Designing a helical minibinder for a DUF2459 domain-containing protein

The site on this DUF2459 domain-containing protein from Bacillota poses a mixed chemical problem. Its helices and loops present leucines, isoleucines and aromatic rings, with arginines close by, so a binder must cover greasy surface while accommodating positive charge. Every effect on binding described here, like every structure, comes from computational prediction and not from laboratory measurement.

Target sequence, possibly one domain of the protein: MKKHRIYILLTHSGSLLAKCINFYTKEPYTHVSIAFDEELKELYSFGRLRPNNPIIGGFVKEDIKNGTYARFPETRCALYSLDISERQYKRLLRELEKFKRNQQKYRYNLLGLLGVAINYPIERKYNYFCSQFVSSLLKNSGIKLIDKPTALTAPKDFRECRQLNLIYEGKLRNYYLSNHTFNHTLVENN

Starting binder, 65 residues with two helices facing the target: SSLARLIMLLRLMKEQADALRRARREGDEEAAEAARKMIESIADAMIMILEEDDEEEEEERRRRQ

Backbone model:
Amino acid sequence: MKKHRIYILLTHSGSLLAKCINFYTKEPYTHVSIAFDEELKELYSFGRLRPNNPIIGGFVKEDIKNGTYARFPETRCALYSLDISERQYKRLLRELEKFKRNQQKYRYNLLGLLGVAINYPIERKYNYFCSQFVSSLLKNSGIKLIDKPTALTAPKDFRECRQLNLIYEGKLRNYYLSNHTFNHTLVENN
Amino acid sequence: SSLARLIMLLRLMKEQADALRRARREGDEEAAEAARKMIESIADAMIMILEEDDEEEEEERRRRQ
Repeated sequence: MKKHRIYILLTHSGSLLAKCINFYTKEPYTHVSIAFDEELKELYSFGRLRPNNPIIGGFVKEDIKNGTYARFPETRCALYSLDISERQYKRLLRELEKFKRNQQKYRYNLLGLLGVAINYPIERKYNYFCSQFVSSLLKNSGIKLIDKPTALTAPKDFRECRQLNLIYEGKLRNYYLSNHTFNHTLVENN
Repeated sequence: SSLARLIMLLRLMKEQADALRRARREGDEEAAEAARKMIESIADAMIMILEEDDEEEEEERRRRQ
């Protein structure tokens, strides 16, 4: 049977929010995104946008070269892969399209994220934080990885998930350089 | 520092979340409502600190251009 590969990216940036959550939870990663390609060109999550950022709303297509990750070049990551059926993959794309079509309705659930850190679920309609989004997207597509309410799902739950295959851990910048058109030893080690 | 302020607020929020759980177990709706309101107030304070940090970072970025 044909399988499709998707990716789960865990990150820890130097942002103030990331530092706070990291200090409190003692977990190495504070953010999670889902990708549909190994080069992370189709990378999605819920993020908090800066006031002068032209991308509005909580649902975002993330760019590992620019934006937030460019501001935090020491961002560390763990990248996982998961093979799913074609039926699951088609459902996953359909669920993702709902978020894309309704992007203006969605907001980042900062209060919910803080709730996870203190183990108290806080839910608001059309409001998601990163791990809640990824968990919800997977569950709605028939992909059962984490046996927790999505409102209490944290990045560590993905890291501890045995069904996910770790394919890279290190600086995000180094992953990009090693898998891009500049994947030559002369460029990679500079 | 802003990080120290955020960590202190998060600890306080946890104390209120624990109080909320106790109030719910005991059926004390007045105490539960008070704890819930405190959680929201603390979250609002944390959001303000994060908004200030974002504005400072964006202003610094503009100055480098």

The starting binder is the first running best, and each design modifies the running best of the moment.

1. The change p.Asp54Glu lengthens an acid in the binder's second helix that forms a salt bridge with target Arg48. Computationally, this design binds comparably to the running best, which stays in place. Glu54 pairs with both Arg48 and Arg71 and touches target Asn52 and Pro54. The extra bridge may be worth little because water competes for such charges.

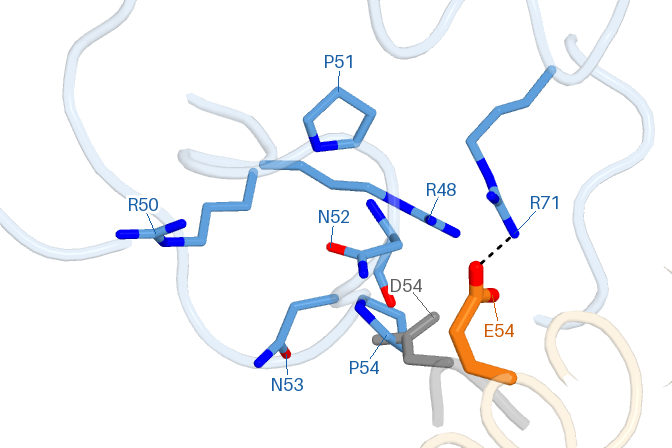
The p.Asp54Glu change near target Arg48, Pro54 and Arg71, with the old side chain gray, the new one orange and target residues blue. Here and below, any dashes link polar atoms that lie close in one sampled model; the text counts only contacts that most of the models share.

2. In p.Ala34Arg + p.Leu50Met, both in the second helix, the alanine has no stable target contact and the leucine rests on target Leu16 and Leu17. Predicted affinity is roughly maintained, and neither change is kept. Arg34 also makes no lasting contact, while Met50 holds Leu17 and trades Leu16 for Leu110, plausibly an even exchange of nonpolar surface.

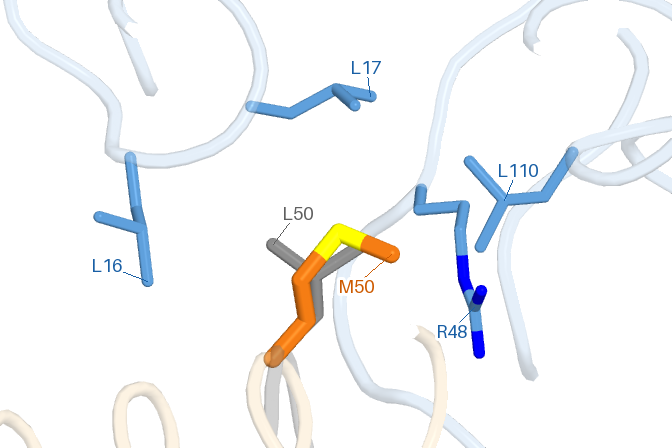
The p.Leu50Met change with target Leu16, Leu17 and Leu110.

3. The change p.Ala43Ile enlarges a second-helix residue that touches target Leu111. Afterward, predicted affinity is higher, and this design becomes the running best. Ile43 reaches target Ile122 as well as Leu111. Binder Met46 and Ile47 also settle against Leu111, and Ala17 meets target Tyr120, although Met13 and Met46 leave target Leu114. The larger side chain probably fills hydrophobic space that a methyl group leaves open.

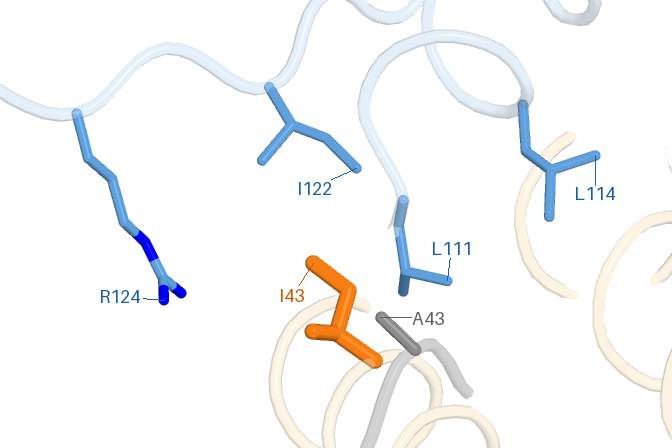
The p.Ala43Ile change among target Leu111, Leu114 and Ile122.

4. The change p.Arg24Lys swaps bases at a first-helix position with no persistent target contact. The binder is expected to bind about as before, so Arg24 stays. Lys24 likewise sits clear of the target, and preserving a charge away from the interface presumably disturbs little.

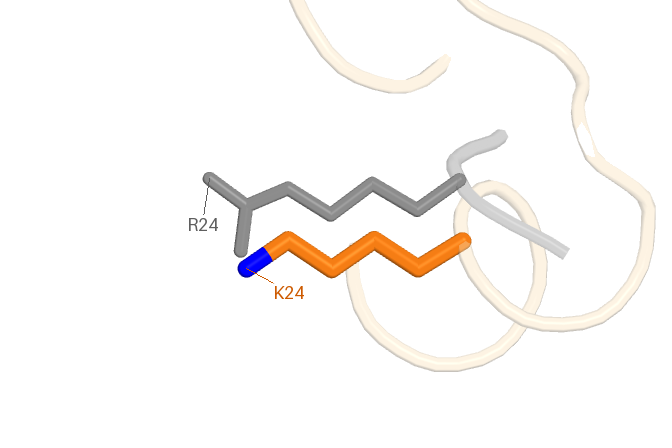
The p.Arg24Lys change, with no target residue near enough to draw.

5. The change p.Ala17Thr alters a small first-helix residue lying against target Tyr120. The target is predicted to be bound far worse than by the running best, and the change is dropped. The complex cannot be modelled reliably, so the new contacts are unknown. Threonine adds a hydroxyl and branches next to the backbone, which may suit neither the helix nor a close approach to the ring.

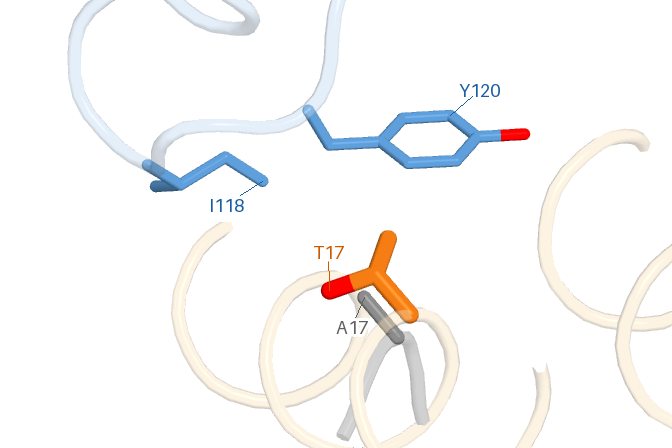
The p.Ala17Thr change beside target Ile118 and Tyr120.

6. The pair p.Ala17Thr + p.Asp54Glu replaces the alanine against target Tyr120 and the aspartate that now bridges target Arg48 and Arg50. Computationally, this binder compares very unfavorably with the running best and is set aside. Thr17 still touches Tyr120, Glu54 bridges Arg48 and Arg71, and binder Ile47 loses target Leu111. These contacts hardly explain so large a drop, but designs 1 and 5 point to the threonine.

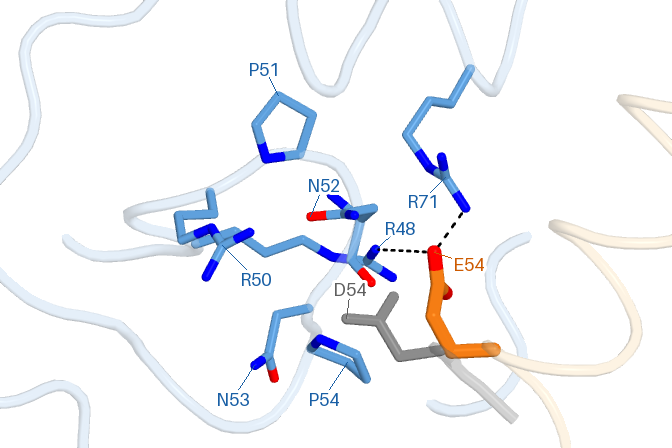
The p.Asp54Glu change with target Arg48, Arg50 and Arg71.

7. The change p.Leu3Ile affects the start of the first helix, where leucine nestles against target Leu16, Lys19 and Cys20. Modelled affinity decreases sharply, so Leu3 remains. No dependable binding arrangement emerges. Because the two residues are equal in size and similarly greasy, shape is the likely issue: isoleucine branches closer to the backbone.

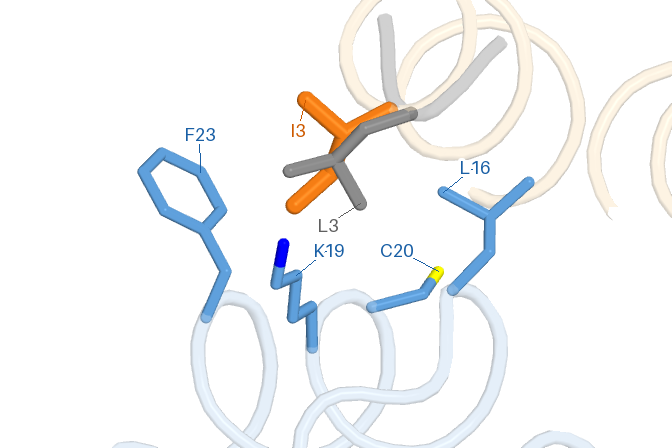
The p.Leu3Ile change with target Leu16, Lys19, Cys20 and Phe23.

8. In p.Leu6Val + p.Glu40Val, the first-helix leucine covers target Leu16 and Cys20, and the second-helix glutamate forms a salt bridge with target Arg124. After these changes, predicted affinity is much lower, and both are discarded. The binder's placement is too uncertain to assign contacts. Valine shortens one side chain and removes the other's charge, and this design cannot apportion the loss.

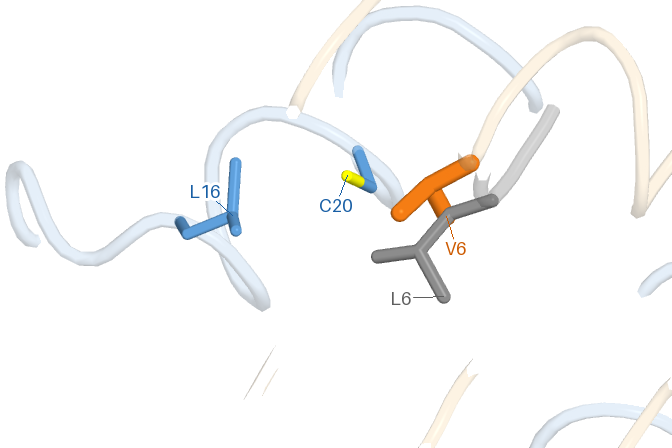
The p.Leu6Val change facing target Leu16 and Cys20.

9. The change p.Leu6Ala trims the same leucine over target Leu16 and Cys20 to a methyl group. The binder is now expected to bind much less readily, so Leu6 stays. Again the model finds no trustworthy complex. Shortening this residue is enough on its own, probably because it leaves the target's nonpolar patch uncovered.

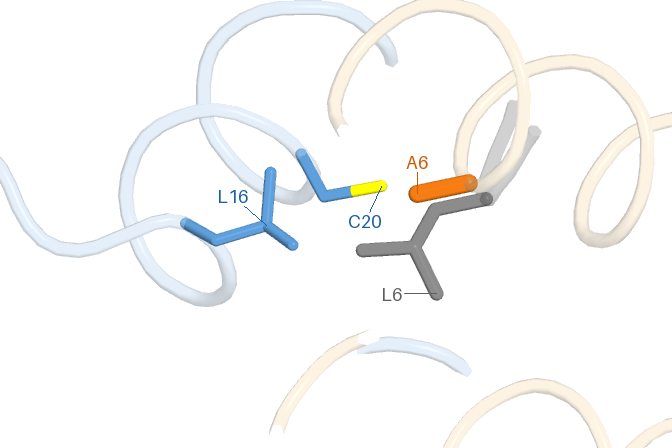
The p.Leu6Ala change facing target Leu16 and Cys20.

10. The change p.Glu40Tyr puts a ring in place of the acid paired with target Arg124. The target is predicted to be bound worse than by the running best, so Glu40 is retained. Tyr40 leans on target Leu111, but the salt bridge is gone, binder Ile43 loses target Ile122, and binder Ile47 loses Leu111. The ring appears to unsettle its neighbors' packing while giving up a complementary charge.

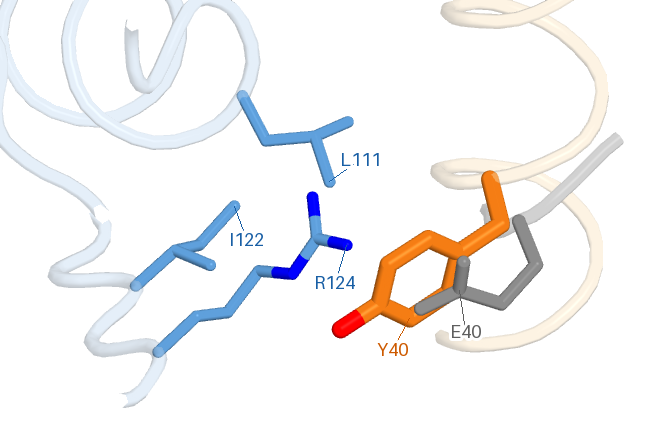
The p.Glu40Tyr change among target Leu111, Ile122 and Arg124.

11. In p.Leu6Met + p.Leu50Met, the first leucine touches target Leu16 and Cys20, and the second touches target Leu16, Leu17 and Leu110. Computationally, this design binds less well than the running best and goes no further. Met6 keeps both partners, but Met50 loses Leu16. Binder Ile43 leaves target Ile122, and Ile47 shifts from target Leu111 to Ile55. Met50 appeared tolerated in design 2, which casts suspicion on Met6, though neither is tested alone.

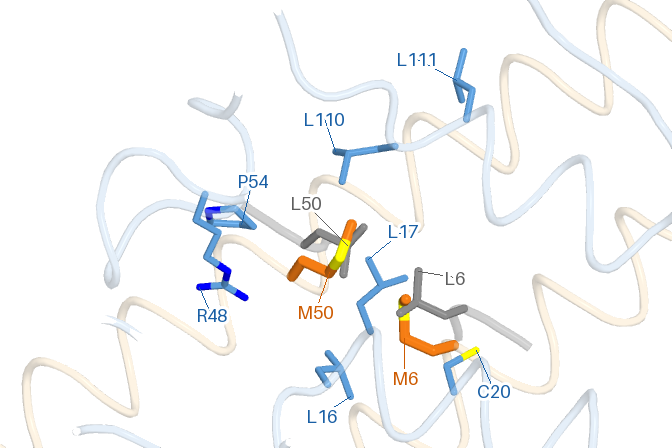
The p.Leu6Met + p.Leu50Met changes with target Leu16, Leu17, Cys20 and Leu110.

12. The change p.Arg11Tyr replaces a first-helix arginine that has no consistent target partner. Predicted affinity increases, making this design the running best. Tyr11 lies against target Tyr24, which binder Leu10 already touches in the starting design. The aromatic pairing probably extends the buried surface at the edge of the interface.

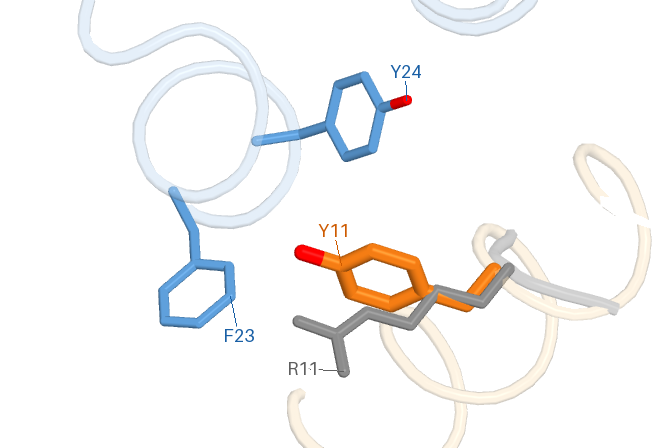
The p.Arg11Tyr change beside target Phe23 and Tyr24.

13. The change p.Ser2Val makes a small polar residue hydrophobic where the first helix begins against target Leu16. Afterward, predicted affinity is far lower, and Ser2 is kept. The prediction yields no credible pose to inspect. Valine might seem a natural partner for leucine, but it could crowd this spot or remove a hydroxyl that helps cap the helix.

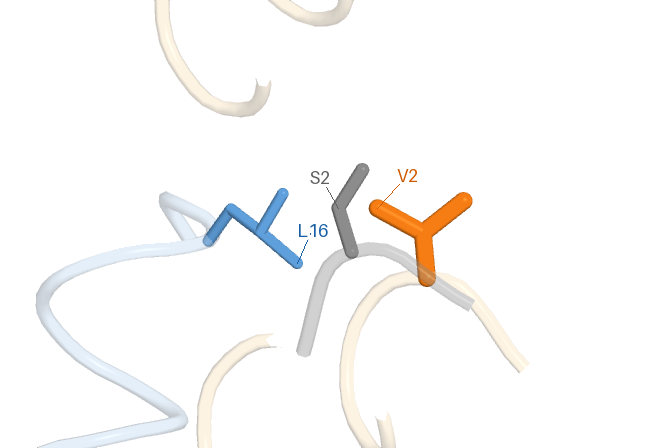
The p.Ser2Val change next to target Leu16.

14. In p.Met13Phe + p.Arg21His, both in the first helix, the methionine touches target Ile118 and the arginine hydrogen-bonds to the backbone of target Asn119. The binder is expected to bind less readily, so neither change is adopted. Phe13 reaches target Leu111, Leu114, Gly115 and Ile118, while His21 rests on Tyr120 without the hydrogen bond. Binder Leu20 and Ile39 lose Tyr120, and Ile43 loses target Ile122. A ring that wedges the surfaces apart, the missing bond, or both could be responsible.

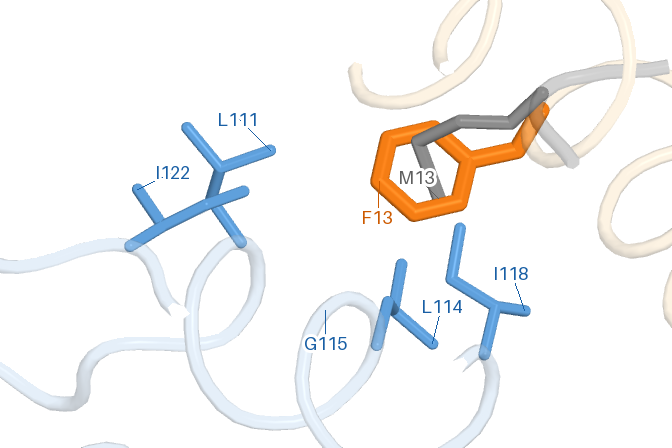
The p.Met13Phe change with target Leu111, Leu114, Gly115 and Ile118.

15. In p.Ile43Met + p.Asp54Trp, the isoleucine sits on target Leu111 and Ile122, and the aspartate bridges target Arg48 and Arg50. The target is predicted to be bound better than by the running best, and both changes are carried forward. Met43 keeps the same partners. Trp54 gives up the salt bridges and spreads across target Arg48, Pro51, Pro54 and Arg71. An indole can stack on prolines and form cation–π interactions with arginines, a plausible source of the gain, but the two changes are not separated.

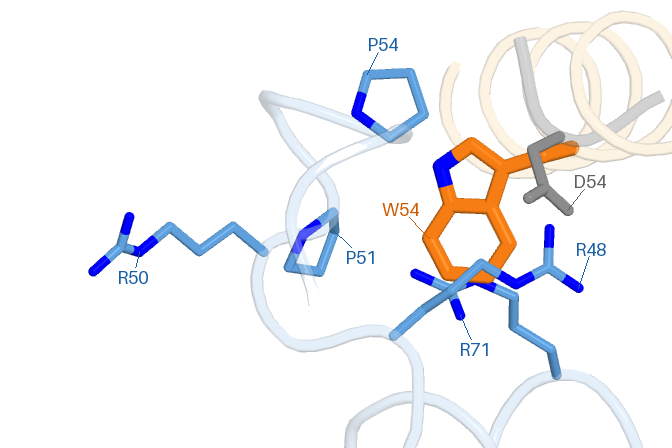
The p.Asp54Trp change among target Arg48, Pro51, Pro54 and Arg71.

Design 15 is the best overall. It differs from the start by p.Arg11Tyr + p.Ala43Met + p.Asp54Trp, has a confidently modelled interface, and is predicted to bind far better.

Final binder: SSLARLIMLLYLMKEQADALRRARREGDEEAAEAARKMIESIMDAMIMILEEDWEEEEEERRRRQ

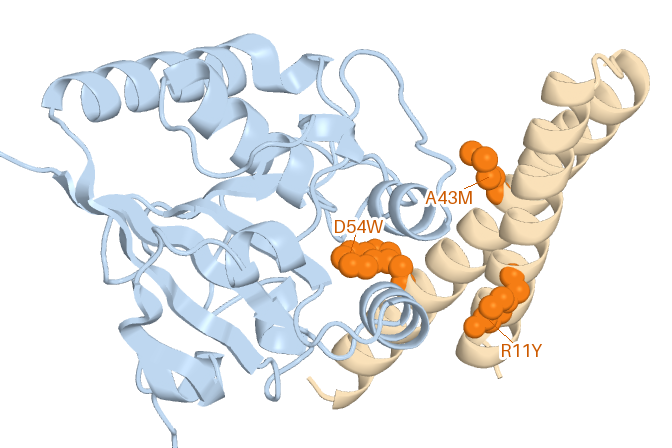
The whole final complex, with the target pale blue, the binder pale orange and side chains that differ from the start as orange spheres.

On the binder's first helix, the predictions favor small Ser2 and leucines at positions 3 and 6 against the target patch around Leu16 and Cys20. They also favor tyrosine at 11 against target Tyr24 and alanine at 17 against target Tyr120. In the final model, binder Leu10, Met13 and Lys14 cover target Ile118, and Arg21 bonds to the backbone of target Asn119.

On the second helix, they favor a sizeable aliphatic residue at 43, isoleucine or methionine, spanning target Leu111 and Ile122, with binder Met46, Ile47 and Leu50 continuing the nonpolar face. Alongside Met43, they favor tryptophan at 54 on the target's prolines and arginines, where a longer acid brings no clear benefit. Glutamate is preferred to tyrosine at 40, although its salt bridge is not evident in the final model.

The predictions argue against side chains that branch next to the backbone at binder positions 2, 3 and 17, against shortening Leu6, and against combining Phe13 with His21. Added contacts appear to help only when the surrounding fit largely survives.